# Mutating a minibinder against SiaC

The target is the bacterial protein SiaC, a modulator of the biofilm regulator SiaD: SYPENSYELFGQVIDWVERFLADGQRPLELDLRLLYLNTSSIKAMMDILDLLEEAHQGGRPVSLRWHYDRRNERVAELAEEFREDCSFPFAIPAHDE

The starting design is a 63-residue minibinder: NLVRAMRRDAERVARELAKERSPWDPLVIFAGPDENGNMVLFVVIRVKGVVEMFELREPSSHQ

The site is a strand edge beside a helix. The binder's first strand pairs with target residues P27 to L35 through backbone hydrogen bonds, while its second covers L9, F10 and W16 on the target helix.

All structures and outcomes here come from computation, with nothing measured experimentally. Each step mutates the working design, the best binder so far, and is compared with it.

## I to K at position 45

Problem: What follows from I to K at position 45, in the second strand?

Solution: Predicted affinity is higher, and K45 is kept. Isoleucine rests against target W16, whereas lysine only grazes it, and binder E58 loses contact with target L9. These contacts do not explain the gain.

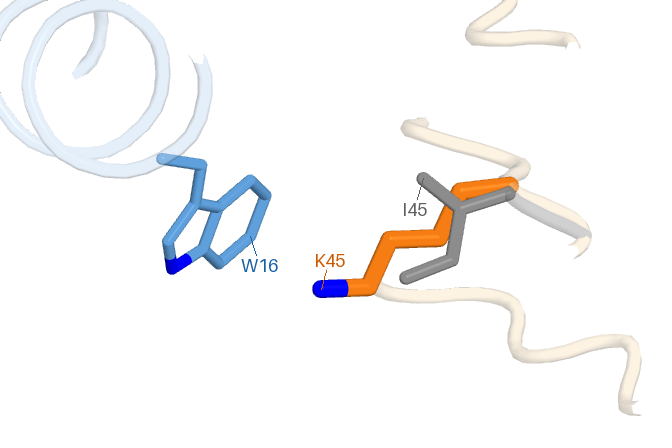
I to K at position 45 beside target W16, with the old side chain gray, the new orange and target residues blue. Only one of the repeated predictions is pictured each time, with dashes for its possible hydrogen bonds; some don't hold up in repeat predictions, and the text doesn't count them.

## W to R at position 24, I to W at position 29

Problem: How does W to R at loop position 24 fare with I to W at position 29, in the first strand?

Solution: Predicted affinity is far lower, and both are discarded. Binder W24 lay against target P27 to E29 and P61 to S63, and binder I29 against target V13, L30 and L32. The variant cannot be placed reliably. Losing one ring or crowding in another could be responsible.

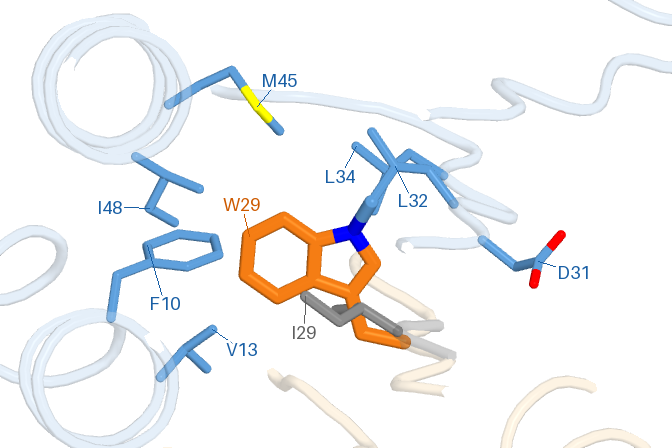
I to W at position 29 among target F10, V13, L32 and L34.

## A to S at position 31, L to E at position 56

Problem: What about two polar strand mutations, A to S at position 31 and L to E at position 56?

Solution: The pair is predicted to destabilize the complex and is dropped. Serine keeps the backbone bonds to target R33 and L35 but loses alanine's contact with target L34. Glutamate scarcely reaches target L9 and Q12, which leucine covered. Either loss of nonpolar contact may matter.

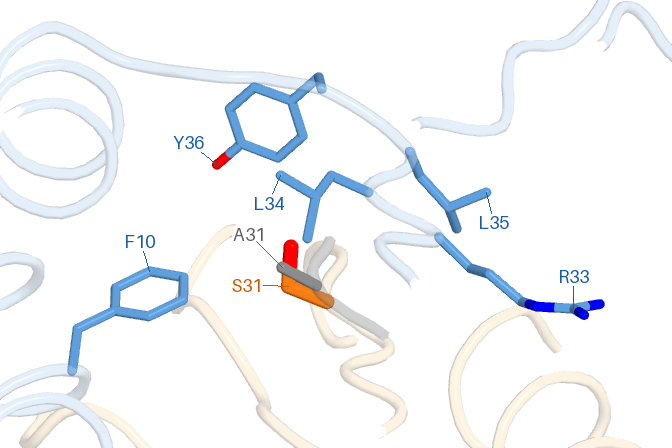
A to S at position 31 near target F10 and R33 to Y36.

## L to F at position 41, V to P at position 43

Problem: How does the second strand take L to F at position 41 with V to P at position 43?

Solution: Predicted affinity falls sharply, so neither stays. Leucine contacted target L9 and F10, and valine target W16; now no dependable binding geometry emerges. Proline, lacking a backbone NH, may disrupt the strand, or phenylalanine may be too bulky.

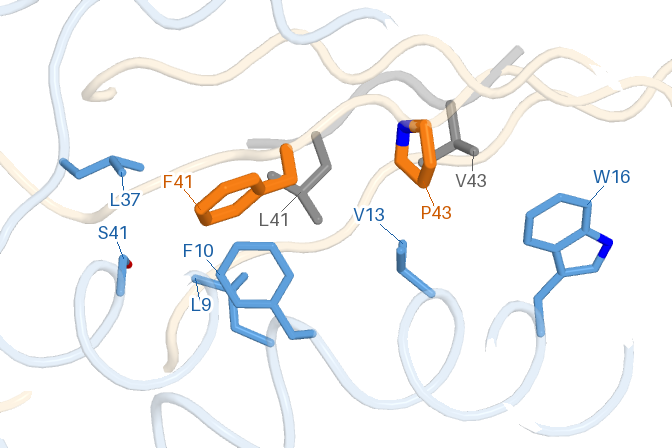
L to F at position 41 and V to P at position 43, with target L9, F10, V13 and W16.

## I to F at position 29, P to T at position 59

Problem: What does I to F at position 29 do alongside P to T at loop position 59?

Solution: They are predicted to destabilize the complex greatly and are rejected. The binding arrangement becomes uncertain. Binder P59 had no lasting target contact, so suspicion falls on a second aromatic ring replacing the closely surrounded I29, though neither ring is tested alone.

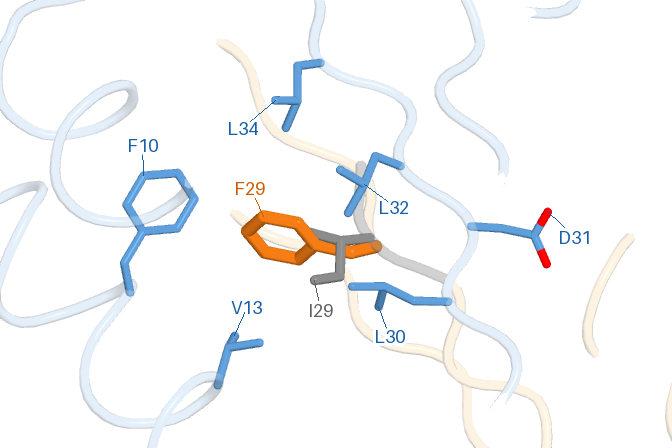
I to F at position 29 among target V13, L30, L32 and L34.

## D to G at position 25, P to K at position 59

Problem: Where does D to G at position 25, in the first strand, lead with P to K at position 59?

Solution: The pair is predicted to stabilize the complex and joins the working design. Aspartate's salt bridge to target R26 and backbone bonds to target P27 and E29 give way to a glycine backbone bond with target D31. Binder W24 shifts toward target D31 and H67, while K59 just brushes target S1. Glycine's flexibility may permit this rearrangement, but its contribution is not isolated.

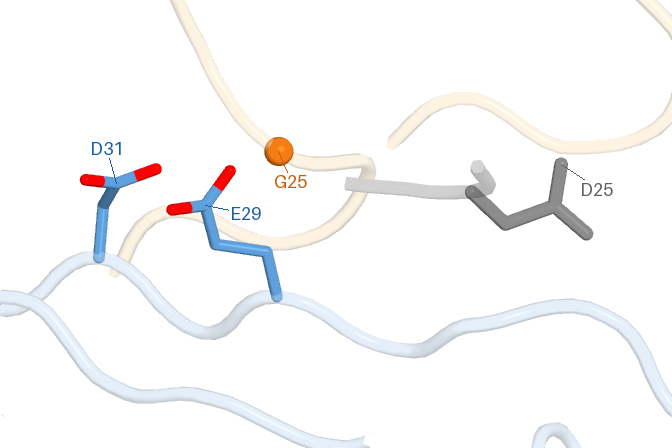
D to G at position 25 near target E29 and D31, with the old binder overlaid on the new pose.

## V to N at position 28

Problem: What comes of V to N at position 28, in the first strand?

Solution: Predicted affinity is about the same, so valine stays. Asparagine retains contact with target D31 and adds a hydrogen bond to target R33, which may merely replace bonds to water.

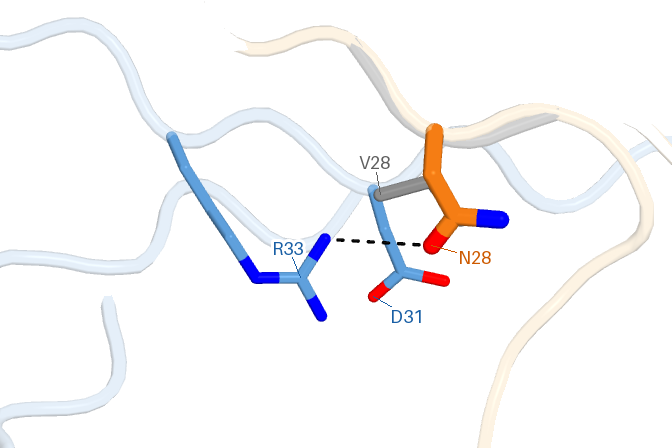
V to N at position 28 beside target D31 and R33.

## V to K at position 28

Problem: And V to K at position 28?

Solution: Predicted affinity is much lower, and valine again stays. Valine's neighbor, target D31, might seem to invite a positive charge, yet the variant has no trustworthy placement. Lysine may be too long here, since the compact asparagine is tolerated.

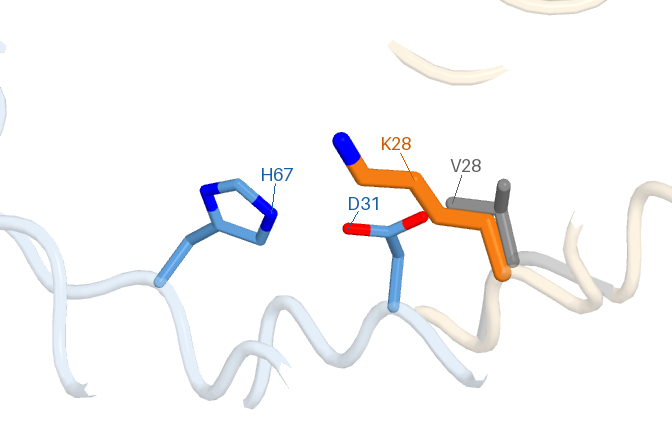
V to K at position 28 near target D31 and H67, with the variant overlaid on the earlier pose.

## E to A at position 58

Problem: What is the effect of E to A at loop position 58?

Solution: It is predicted to destabilize the complex and is dropped. Glutamate touched target N5 and hydrogen-bonded to the backbone and side chain of target S6. Alanine only skims target E4, N5 and L9, so the missing bonds probably account for the loss.

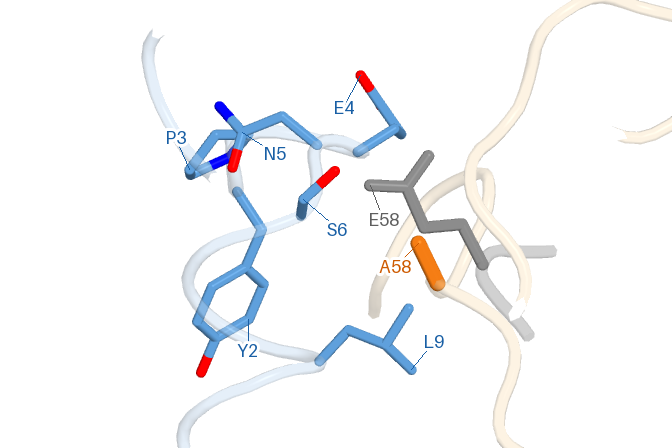
E to A at position 58 near target E4, N5, S6 and L9.

## P to V at position 26, K to D at position 48

Problem: How does P to V at position 26, in the first strand, combine with K to D at loop position 48?

Solution: Predicted affinity is higher, and both are carried forward. Lysine hovered near target D23 and R26; aspartate forms a salt bridge with that arginine. Proline lay against target F20 and E29, whereas valine lightly touches target W16, L28 and E29. Binder W24 returns to target P27 to E29. Charge pairing and a more regular strand could both contribute.

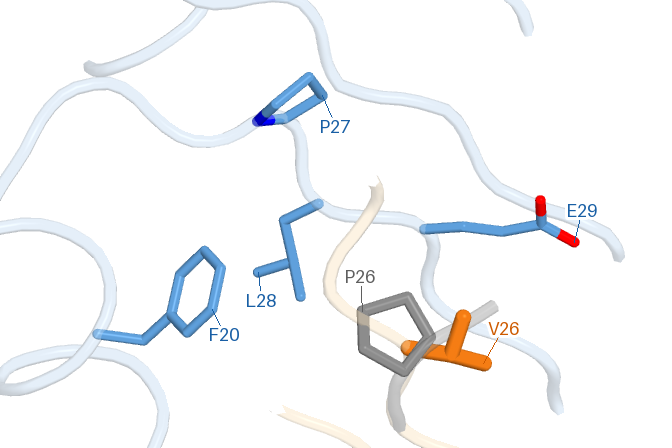
P to V at position 26 beside target F20, P27, L28 and E29.

## A to R at position 5

Problem: What happens with A to R at position 5, in the binder's helix?

Solution: Predicted affinity hardly moves, and alanine remains. It has no steady partner, while arginine approaches the like-charged target R71 at no evident cost.

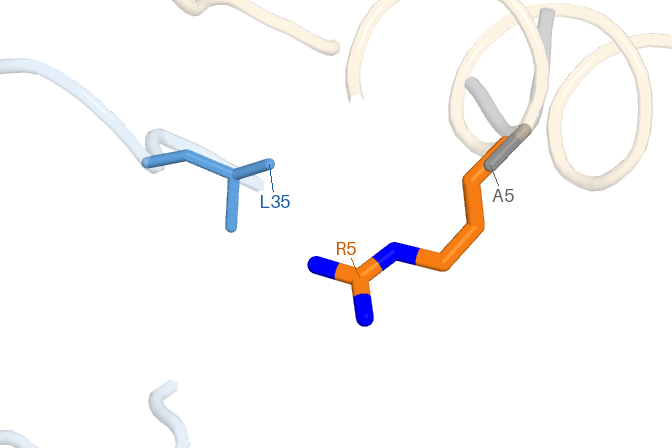
A to R at position 5 with target L35.

## F to Y at position 54

Problem: What does F to Y at position 54 bring to the third strand?

Solution: Predicted affinity is essentially unchanged, so phenylalanine stays. Neither ring steadily engages the target.

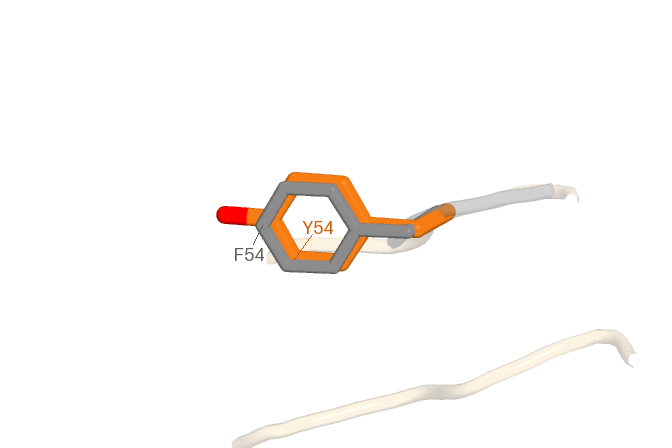
F to Y at position 54, with no target residue close enough to show.

## S to D at position 61

Problem: How does S to D at position 61, in the binder's tail, fare?

Solution: The complex is predicted to be about as stable, and serine is retained. Aspartate loses only glancing contacts with target S1 and Y2.

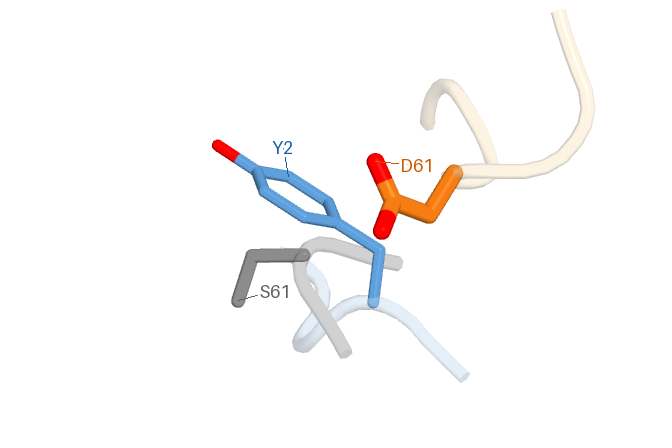
S to D at position 61 near target Y2, with the old binder overlaid on the new pose.

## W to F at position 24, V to F at position 26

Problem: What results from W to F at position 24 with V to F at position 26?

Solution: Predicted affinity is lower, and both are discarded. Tryptophan spanned target P27, L28, E29, P61 and V62; the smaller ring holds only P27. Binder F26 gains firmer contact with target E29 and D31, apparently without compensating, and may itself carry a cost.

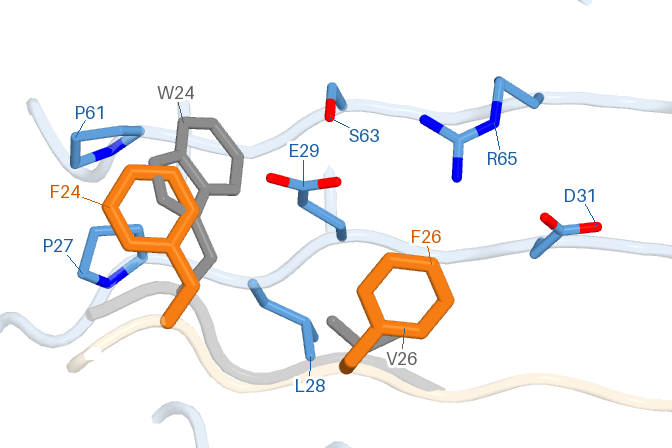
W to F at position 24 and V to F at position 26, with target P27 to E29, D31 and P61.

## K to L at position 59

Problem: What about K to L at loop position 59?

Solution: Predicted affinity holds level, so lysine stays. Its faint contact with target E4, which leucine lacks, seems dispensable.

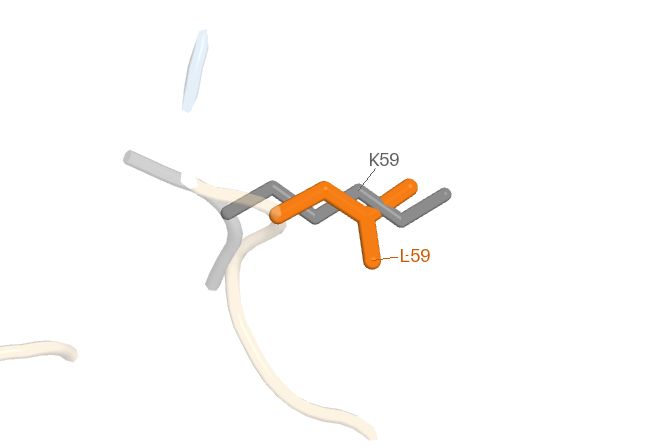
K to L at position 59, with no target residue near enough to draw.

## R to Q at position 57

Problem: How does the third strand respond to R to Q at position 57?

Solution: Predicted stability is similar, and arginine remains. Both side chains merely graze target L9, and a new backbone bond from binder G37 to target Y36 brings no clear benefit.

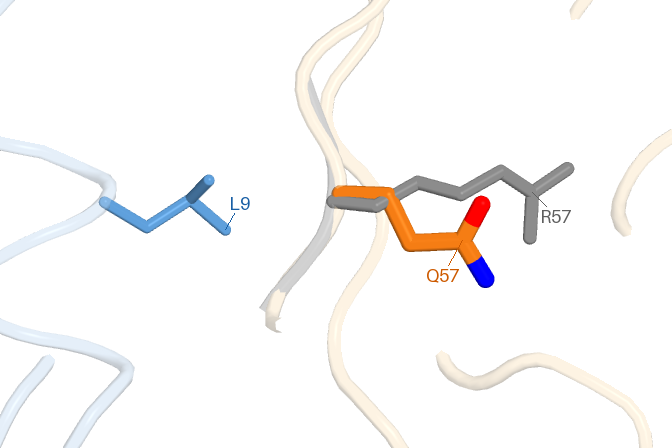
R to Q at position 57 beside target L9.

## F to Y at position 30

Problem: What follows from F to Y at position 30, in the first strand?

Solution: Little changes in predicted affinity, so phenylalanine is kept. Either ring lies against target R33, and an added salt bridge from binder D9 to that arginine makes no apparent difference.

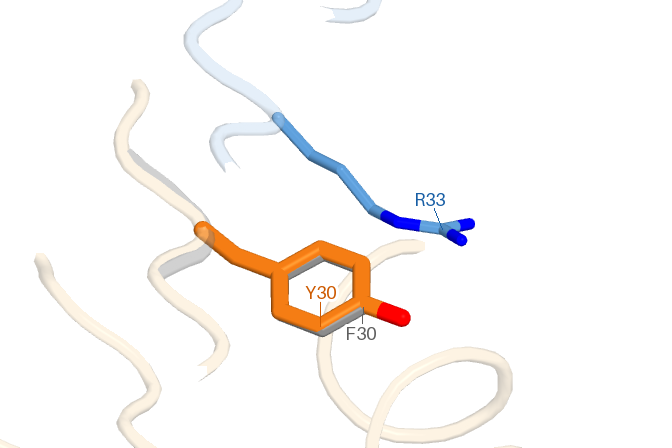
F to Y at position 30 beside target R33.

## K to R at position 45, S to A at position 60

Problem: What do K to R at position 45 and S to A at loop position 60 do together?

Solution: They leave predicted affinity about equal and are not adopted. Lysine by now rests against target W16, and arginine does likewise, as suits a long cationic side chain beside an aromatic ring. Neither residue at position 60 has a steady target partner.

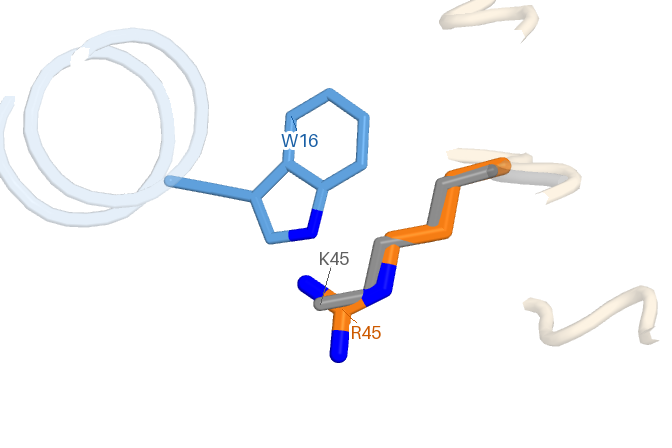
K to R at position 45 beside target W16.

## What SiaC wants from a binder

The best design overall carries G25, V26, K45, D48 and K59: NLVRAMRRDAERVARELAKERSPWGVLVIFAGPDENGNMVLFVVKRVDGVVEMFELREKSSHQ

Its predicted affinity is far higher than the starting design's, and its interface is modelled with confidence.

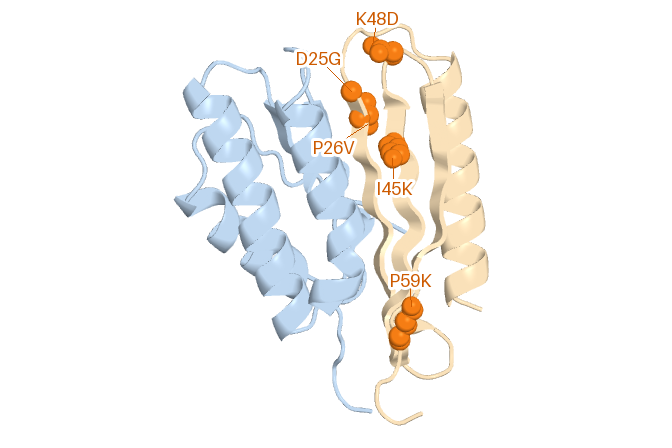
The whole final complex, with the target pale blue, the binder pale orange and the mutated side chains as orange spheres.

The predictions favor a binder strand whose positions 25, 27, 29 and 31 hydrogen-bond to the target's strand edge. Nonpolar binder residues L27, I29, A31, M39, L41 and L56 cover that strand and the neighboring helix, and the broad ring of binder W24 reaches target P27 and P61.

Around this core, they favor lysine or arginine at binder position 45 beside target W16, and a compact residue at 28. Binder D48, facing target R26, is favored together with V26, as is G25 together with K59. Glutamate is preferred to alanine at 58, although its bonds to target S6 do not persist in the final model.

The predictions argue against lysine at binder position 28. On evidence from paired mutations only, they also discourage aromatic rings at 29, replacing W24, polar residues at 31 and 56, and phenylalanine at 41 with proline at 43.